# Substitutions in a minibinder designed against HapK

The target was the bacterial REDY-like protein HapK. The site comprised a helical face, the loops beyond it and a short stretch of strand. All structures and outcomes were computed by a structure prediction model, and real binding may differ.

Target sequence: MPKFKMLVLSNAVDARDEEFNRWYDEVHLRDVFRVPGVTGAERYRMRSGKGWKYLAIYELECDDPAAVERELMARAGTDAMQMTDAFDMQSFYMGSAELITPFRAA

Starting binder (73 residues): SAEEYTEKAAALLSAVERLGVRIDPEDFEELKRLLESMKERGPTEAQIRRFSEIVRRQASENPAMQSLLNILN

Predicted structure:
Amino acid sequence: MPKFKMLVLSNAVDARDEEFNRWYDEVHLRDVFRVPGVTGAERYRMRSGKGWKYLAIYELECDDPAAVERELMARAGTDAMQMTDAFDMQSFYMGSAELITPFRAA
Amino acid sequence: SAEEYTEKAAALLSAVERLGVRIDPEDFEELKRLLESMKERGPTEAQIRRFSEIVRRQASENPAMQSLLNILN
């Protein structure tokens, strides 16, 4: 099964970071993990970067990452994946990337 | 396929509306009209081209729309 990463860059609305992070950690990651093909997740606070404060990196094992993205977007905002008002829907970015070169210490 | 494109276009507009992603109201109305025509009579190459052109223009300055554009792939 091919391996991909899905990256979600995001911001909290109007300094509602505590609400945003609580929802993300306690609710959202579980909902994303239920999307077929998602096999891992890590969240980060950006230390440097332009325009985004938070990063989620998801591990994908699938034939087509676009299908995973479509399924996620079909669920977002429904009962299957409730979204918080603290998530800035105007500034987020989601994209996926294919592994081309694995590099590890021998 | 033309039918697959129509389904994806419908999913994109549904997501824009459901999630509240900002889009030019005139462009949104044109996209809805295009979708309705594609559903009733089947999509033409010109309609697909116009739908994609509008969405890509919206995505050029809005990363959220850029992310939703992937629904069309």

The binder met the target through its first helix, the following loop and its fourth helix. Each mutant was built on and compared with the reference, meaning the best design so far, initially the starting binder. All substitutions were in the binder.

Mutant 1. With Pro63 to Leu, Ser67 to Leu and Leu68 to Val, the predicted interface was far worse than the reference's. In the fourth helix, Pro63 had rested against target Trp52, Ser91 and Tyr93, Ser67 had hydrogen-bonded to the target Met94 backbone, and Leu68 had touched target Met73. The mutant could not be placed reliably, leaving the cause unresolved.

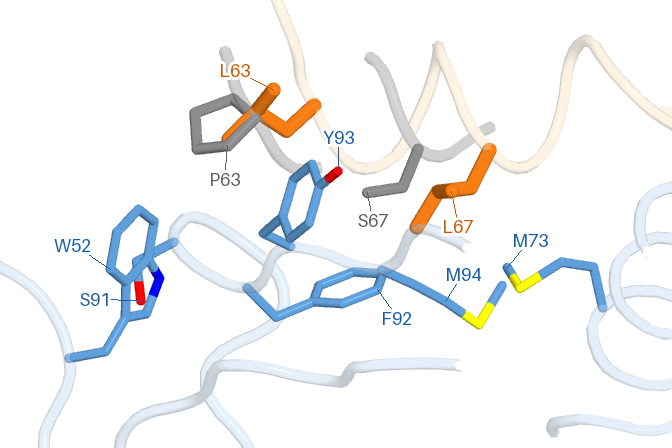
Ser67 to Leu and Pro63 to Leu (old side chains gray, new orange) near target Trp52, Phe92, Tyr93 and Met94 (blue). Throughout, dashed lines are the polar contacts of just the one model drawn; a bond that most other predictions lack is treated as absent in the text.

Mutant 2. Ala15 to Tyr, Gly20 to His and Ala64 to Tyr together appeared highly detrimental to predicted binding. Tyr15 reached target Met73 and Met89, and His20 kept the loop's backbone hydrogen bond to target Gln90. Tyr64 contacted target Gln90 and Ser91 but lost alanine's backbone pairing with target Phe92, while Ser67 lost its hydrogen bond. The added bulk may have displaced the fourth helix.

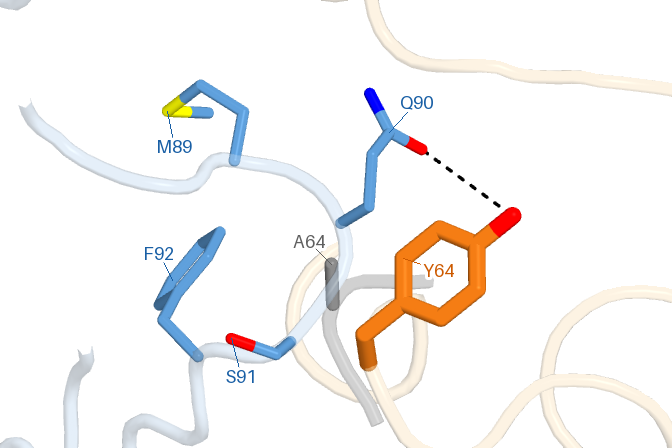
Ala64 to Tyr with target Met89, Gln90, Ser91 and Phe92.

Mutant 3. The binder with Arg18, Leu19 and Gln66 each changed to Ile was predicted to underperform the reference by far. No dependable complex emerged. In the first helix, Arg18 had hydrogen-bonded to the backbone of target Met73 and Ala76, which an isoleucine side chain cannot do, and Leu19 had lain against target Ala76 and Met89. Gln66 had only grazed target Tyr93.

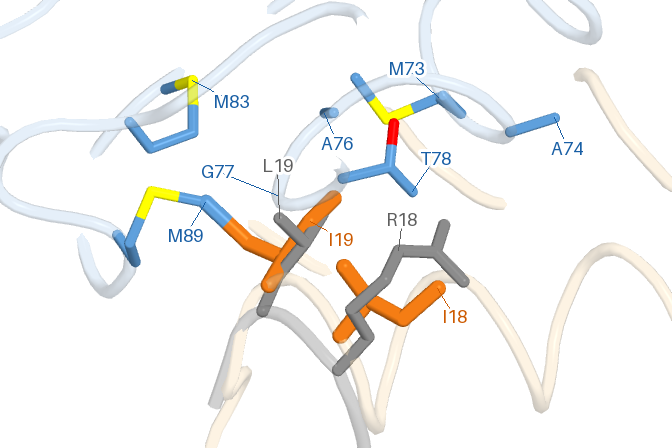
Leu19 to Ile and Arg18 to Ile with target Met73, Ala76 and Met89.

Mutant 4. Following Ala64 to Phe, Ser67 to Gly and Asn70 to Gln, predicted binding was much weaker. The binder's position was uncertain. Ala64 and Ser67 had both lain against target Phe92, and Asn70 had hydrogen-bonded to target Glu69. Crowding at position 64 or removal of the serine hydroxyl could have contributed.

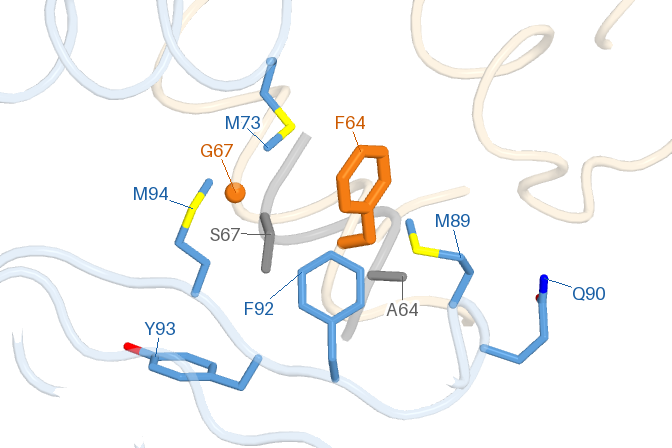
Ala64 to Phe and Ser67 to Gly with target Gln90, Phe92 and Met94.

Mutant 5. The model suggested that Asn62 to Tyr, Ala64 to Tyr and Ser67 to Ile greatly hindered recognition of the target. It found no convincing arrangement. Asn62, in a loop, had only brushed target Gln90, whereas the other substitutions put bulky groups where small residues had approached the target backbone.

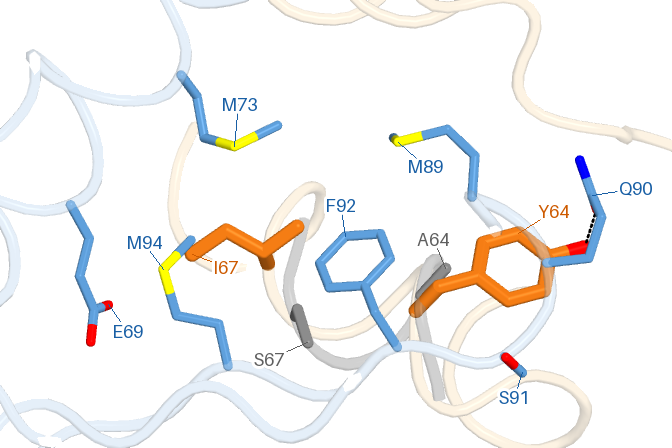
Ser67 to Ile and Ala64 to Tyr with target Gln90, Phe92 and Met94.

Mutant 6. Lys8 to Asp, Leu19 to Gln and Leu68 to Trp gave a far poorer predicted interface. Its geometry was unresolved. Aspartate removed a like-charge pairing with target Arg70, but any benefit may have been outweighed by placing polar glutamine near target Ala76 and Met89, or bulky tryptophan near target Met73.

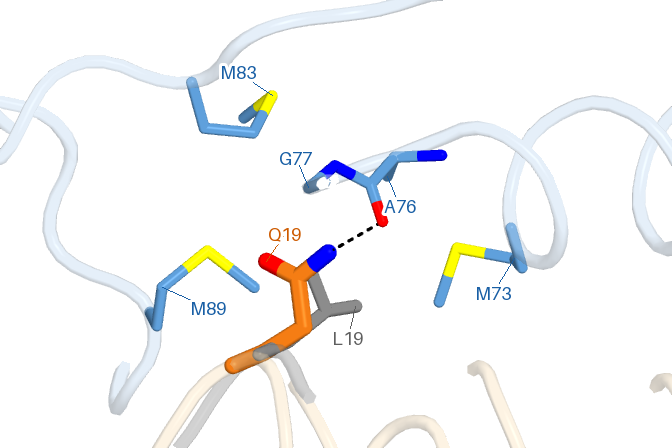
Leu19 to Gln with target Met73, Ala76, Met83 and Met89.

Mutant 7. Ser67 to His alone appeared very harmful to predicted binding. Histidine kept the hydrogen bond to the target Met94 backbone and added contacts with target Met73 and Tyr93, but Pro63 parted from target Trp52 and Tyr93. The ring probably disturbed the seating of the helix.

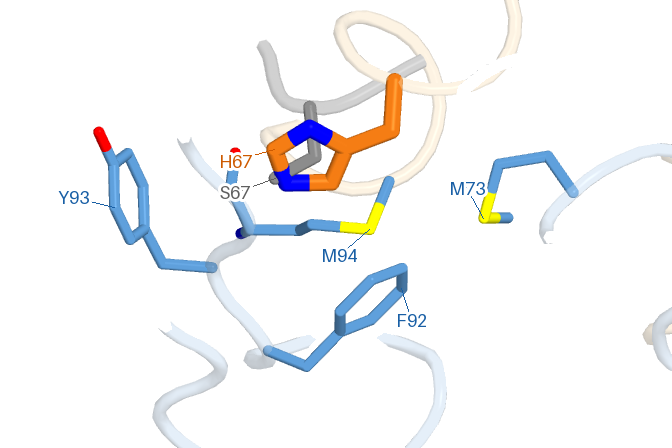
Ser67 to His with target Met73, Phe92, Tyr93 and Met94.

Mutant 8. The binder with Leu69 to Ala was predicted to outbind the reference, and replaced it. Neither residue touched the target consistently, although Gln66 now settled against target Tyr93. The effect was presumably indirect, perhaps a small adjustment of the fourth helix.

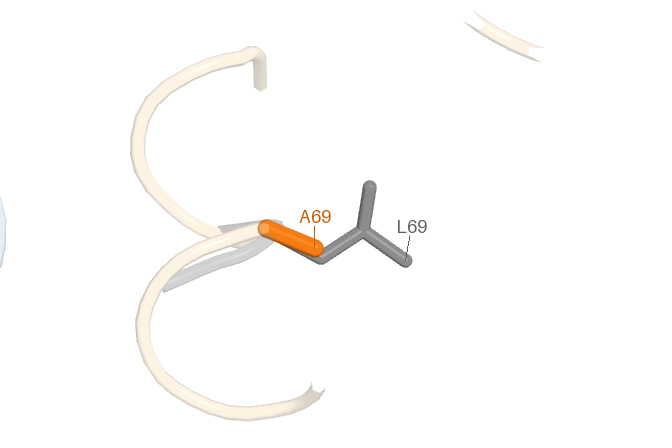
Leu69 to Ala, with no target residue close enough to be drawn.

Mutant 9. After Leu68 to Tyr, the binder was expected to bind much more weakly. Tyrosine retained the contact with target Met73 and reached target Phe92, while Asn70 lost its hydrogen bond to target Glu69. A rigid ring with a polar tip may have suited this nonpolar patch less well than leucine.

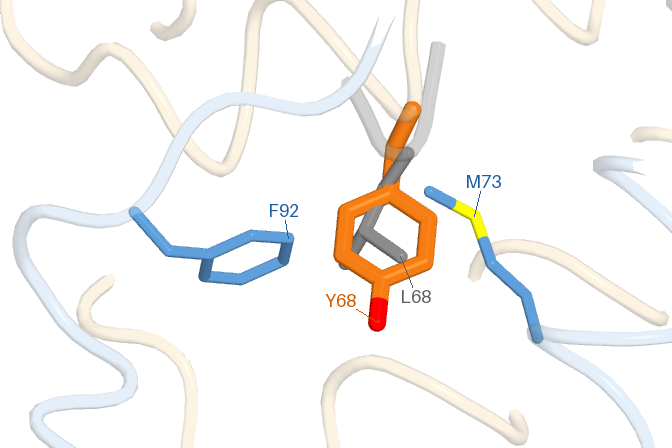
Leu68 to Tyr with target Met73 and Phe92.

Mutant 10. The model indicated that Ala11 to Ile, Arg56 to Glu and Gln66 to Leu enhanced recognition, and this mutant became the reference. Ile11 reached target Arg70 and Ala74, where alanine had made no steady contact, and Leu66 offered target Tyr93 a nonpolar partner. Position 56, in the third helix, stayed clear of the target. Arg18 and Ile71 gained hydrogen bonds to target Ala74 and Arg70, respectively. Better hydrophobic packing was a plausible cause, but no substitution was tested alone.

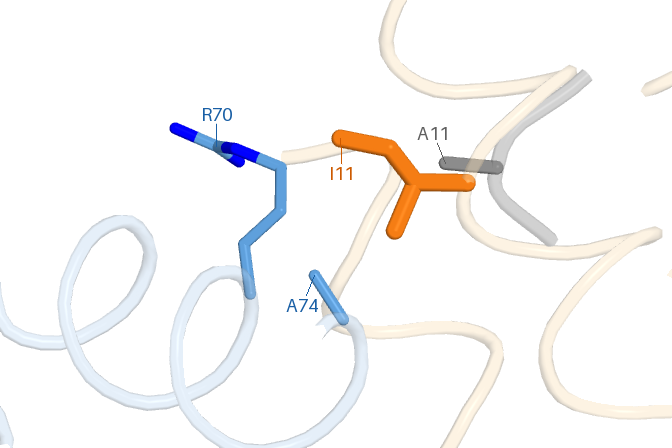
Ala11 to Ile with target Arg70 and Ala74.

Mutant 11. With Lys8 to His, the predicted interface was about equal to that of the reference, which was retained. Histidine replaced the like-charge pairing with a hydrogen bond to target Arg70, and Asn70 switched its hydrogen bond from target Glu69 to the target Met94 backbone. The charge repulsion apparently cost little.

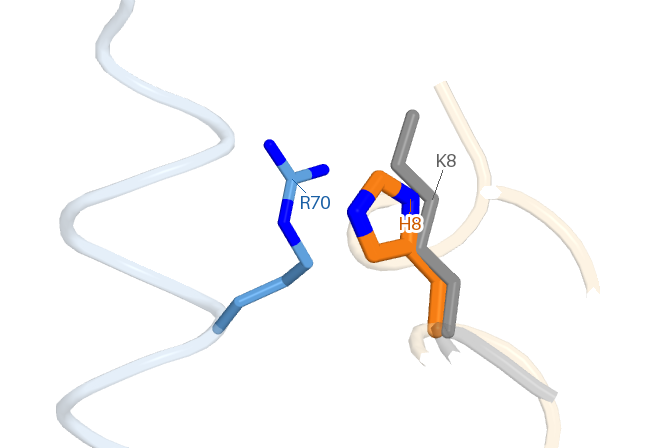
Lys8 to His with target Arg70.

Mutant 12. Ile71 to Leu appeared inconsequential for predicted binding and was not adopted here. Leucine preserved the contacts with target Arg70 and Met73 and added target Glu69. Ser67 lost contact with target Phe92 and Asn70 lost its bond to target Glu69, possibly offsetting that addition.

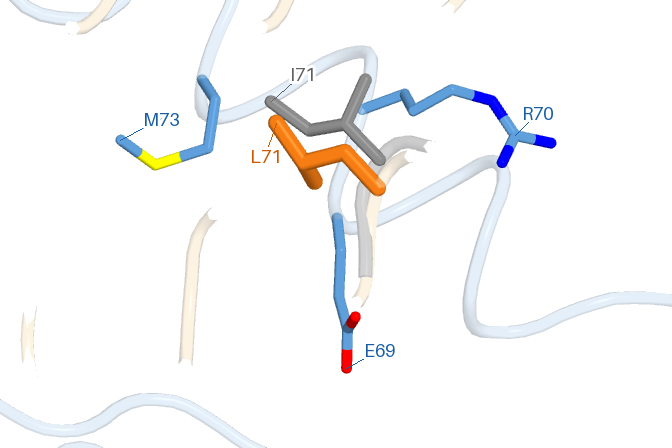
Ile71 to Leu with target Glu69, Arg70 and Met73.

Mutant 13. The binder with Glu56 to Arg, Pro63 to Gln and Ala64 to Gly was predicted roughly to match the reference, which stood. Position 56 again made no steady contact. Gln63 and Gly64 paired their backbones with target Gln90, replacing the Ala64 bond to target Phe92. Asn62 and Ser67 gained hydrogen bonds, but positions 63 and 66 left target Tyr93. These exchanges seemed to balance.

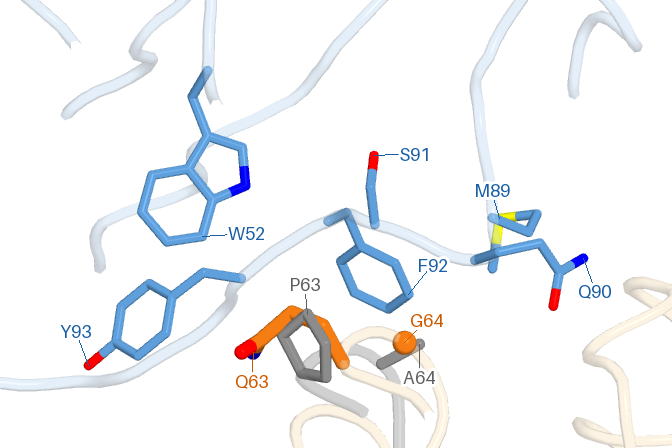
Pro63 to Gln and Ala64 to Gly with target Trp52, Gln90, Ser91 and Phe92.

Mutant 14. Following Ser67 to Asn, computed binding was far weaker. Asparagine hydrogen-bonded to the backbone of both target Phe92 and Met94, yet Ala64 lost its pairing with target Phe92, and Pro63 left target Trp52 and Ser91. As with histidine, a larger side chain seemed to gain contacts at its neighbours' expense.

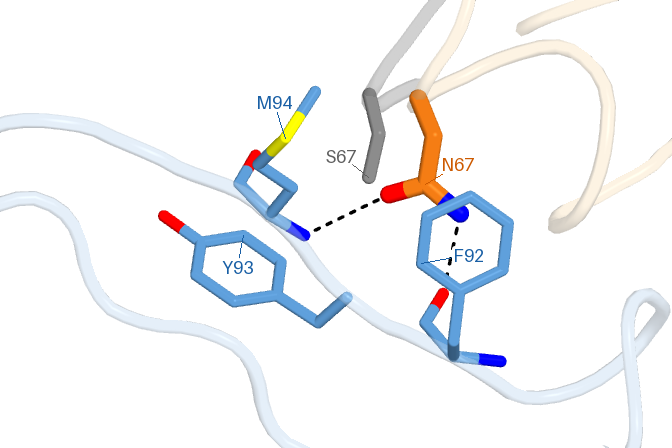
Ser67 to Asn with target Phe92, Tyr93 and Met94.

Mutant 15. In the model, Arg18 to Leu severely hindered recognition. Arginine had hydrogen-bonded to the backbone of target Met73, Ala74 and Ala76 and lain along target Gly77 and Thr78, whereas leucine merely skimmed target Ala76 and Thr78. The long, charged side chain probably anchored the binder to carbonyl groups at the end of the target helix.

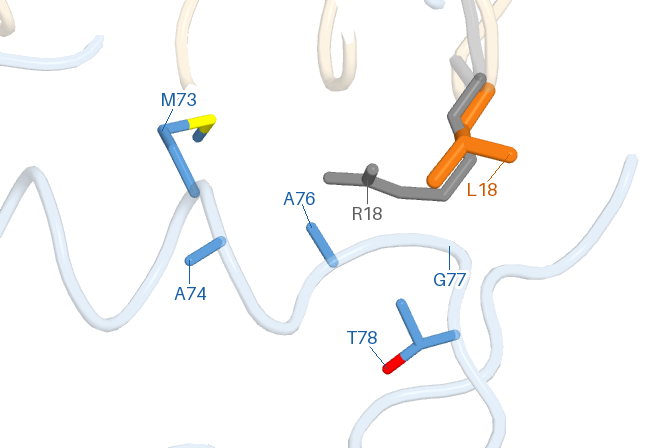
Arg18 to Leu with target Met73, Ala74, Ala76, Gly77 and Thr78.

Mutant 16. Asn62 to Ser, Pro63 to Val and Ile71 to Leu gave a better predicted interface, and the mutant became the reference. Ser62 made no steady contact, and Val63 kept target Trp52 and Ser91 but not Tyr93. Leu71 again reached target Glu69, Asn70 lost its hydrogen bond, and Ala15 met target Met73. Because Leu71 alone had been neutral, the gain probably required a change at position 62 or 63, although the contacts did not clearly explain it.

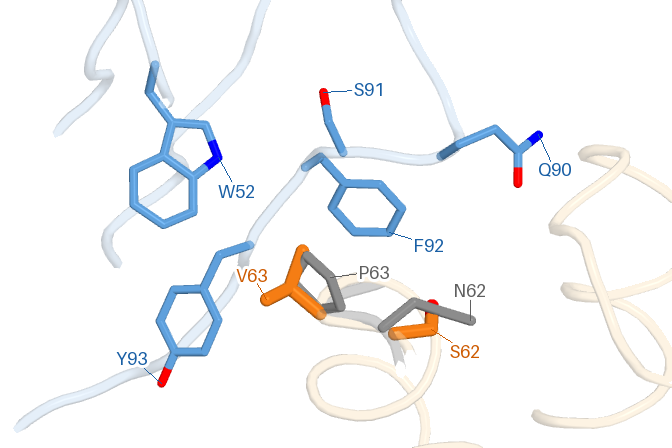
Pro63 to Val and Asn62 to Ser with target Trp52, Gln90, Ser91 and Tyr93.

Mutant 17. Leu68 to Tyr, applied to the new reference, appeared strongly detrimental to predicted binding. The ring again extended from target Met73 to Phe92. Despite new contacts by Leu19 and Val63, target Arg70 lost its packing with Ile11 and its hydrogen bonds to the backbone of binder Leu71 and Asn73, again suggesting a poor fit for tyrosine.

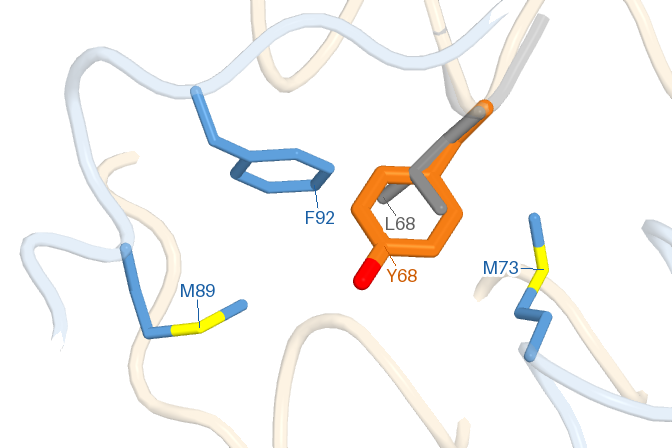
Leu68 to Tyr with target Met73, Met89 and Phe92.

The best design was mutant 16, which carried Ile11, Glu56, Ser62, Val63, Leu66, Ala69 and Leu71. Its interface was modelled with confidence and predicted to be far better than that of the starting binder.

Final binder: SAEEYTEKAAILLSAVERLGVRIDPEDFEELKRLLESMKERGPTEAQIRRFSEIVERQASESVAMLSLANLLN

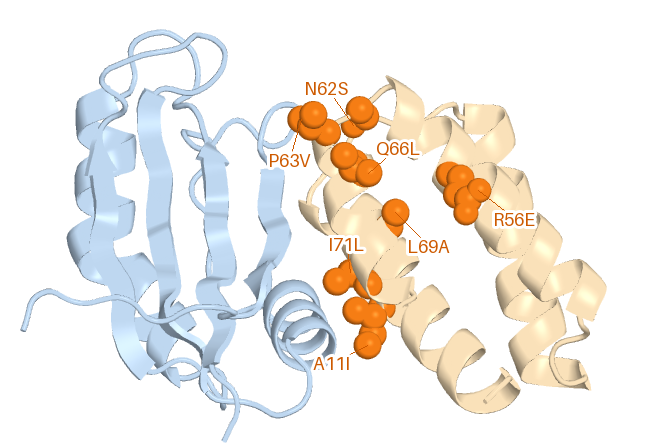
The final complex, with the target pale blue, the binder pale orange and side chains differing from the start as orange spheres.

Overall, the predictions favored a binder that hydrogen-bonded to the target backbone through Arg18, near target Met73 to Ala76, and through small residues beside target Phe92 and Met94. These were serine at position 67 and alanine at 64, where glycine was tolerated in combination. The main chain of Gly20 and Arg22 held target Gln90.

Around these bonds, the predictions favored aliphatic side chains: Ile11 against target Arg70 and Ala74, Leu19 against target Met89, Val63 against target Trp52, Leu66 against target Tyr93, and Leu68 with Leu71 or Ile71 against target Met73. Support for positions 11, 19, 63 and 66 came only from combined substitutions. Alanine was preferred to leucine at position 69, outside the interface.

The predictions disfavored replacing Arg18 with an aliphatic residue, enlarging Ser67, placing tyrosine at position 68 and, less certainly, placing an aromatic ring at 64. Extra contacts tended not to help when neighbouring residues lost their hold on the target.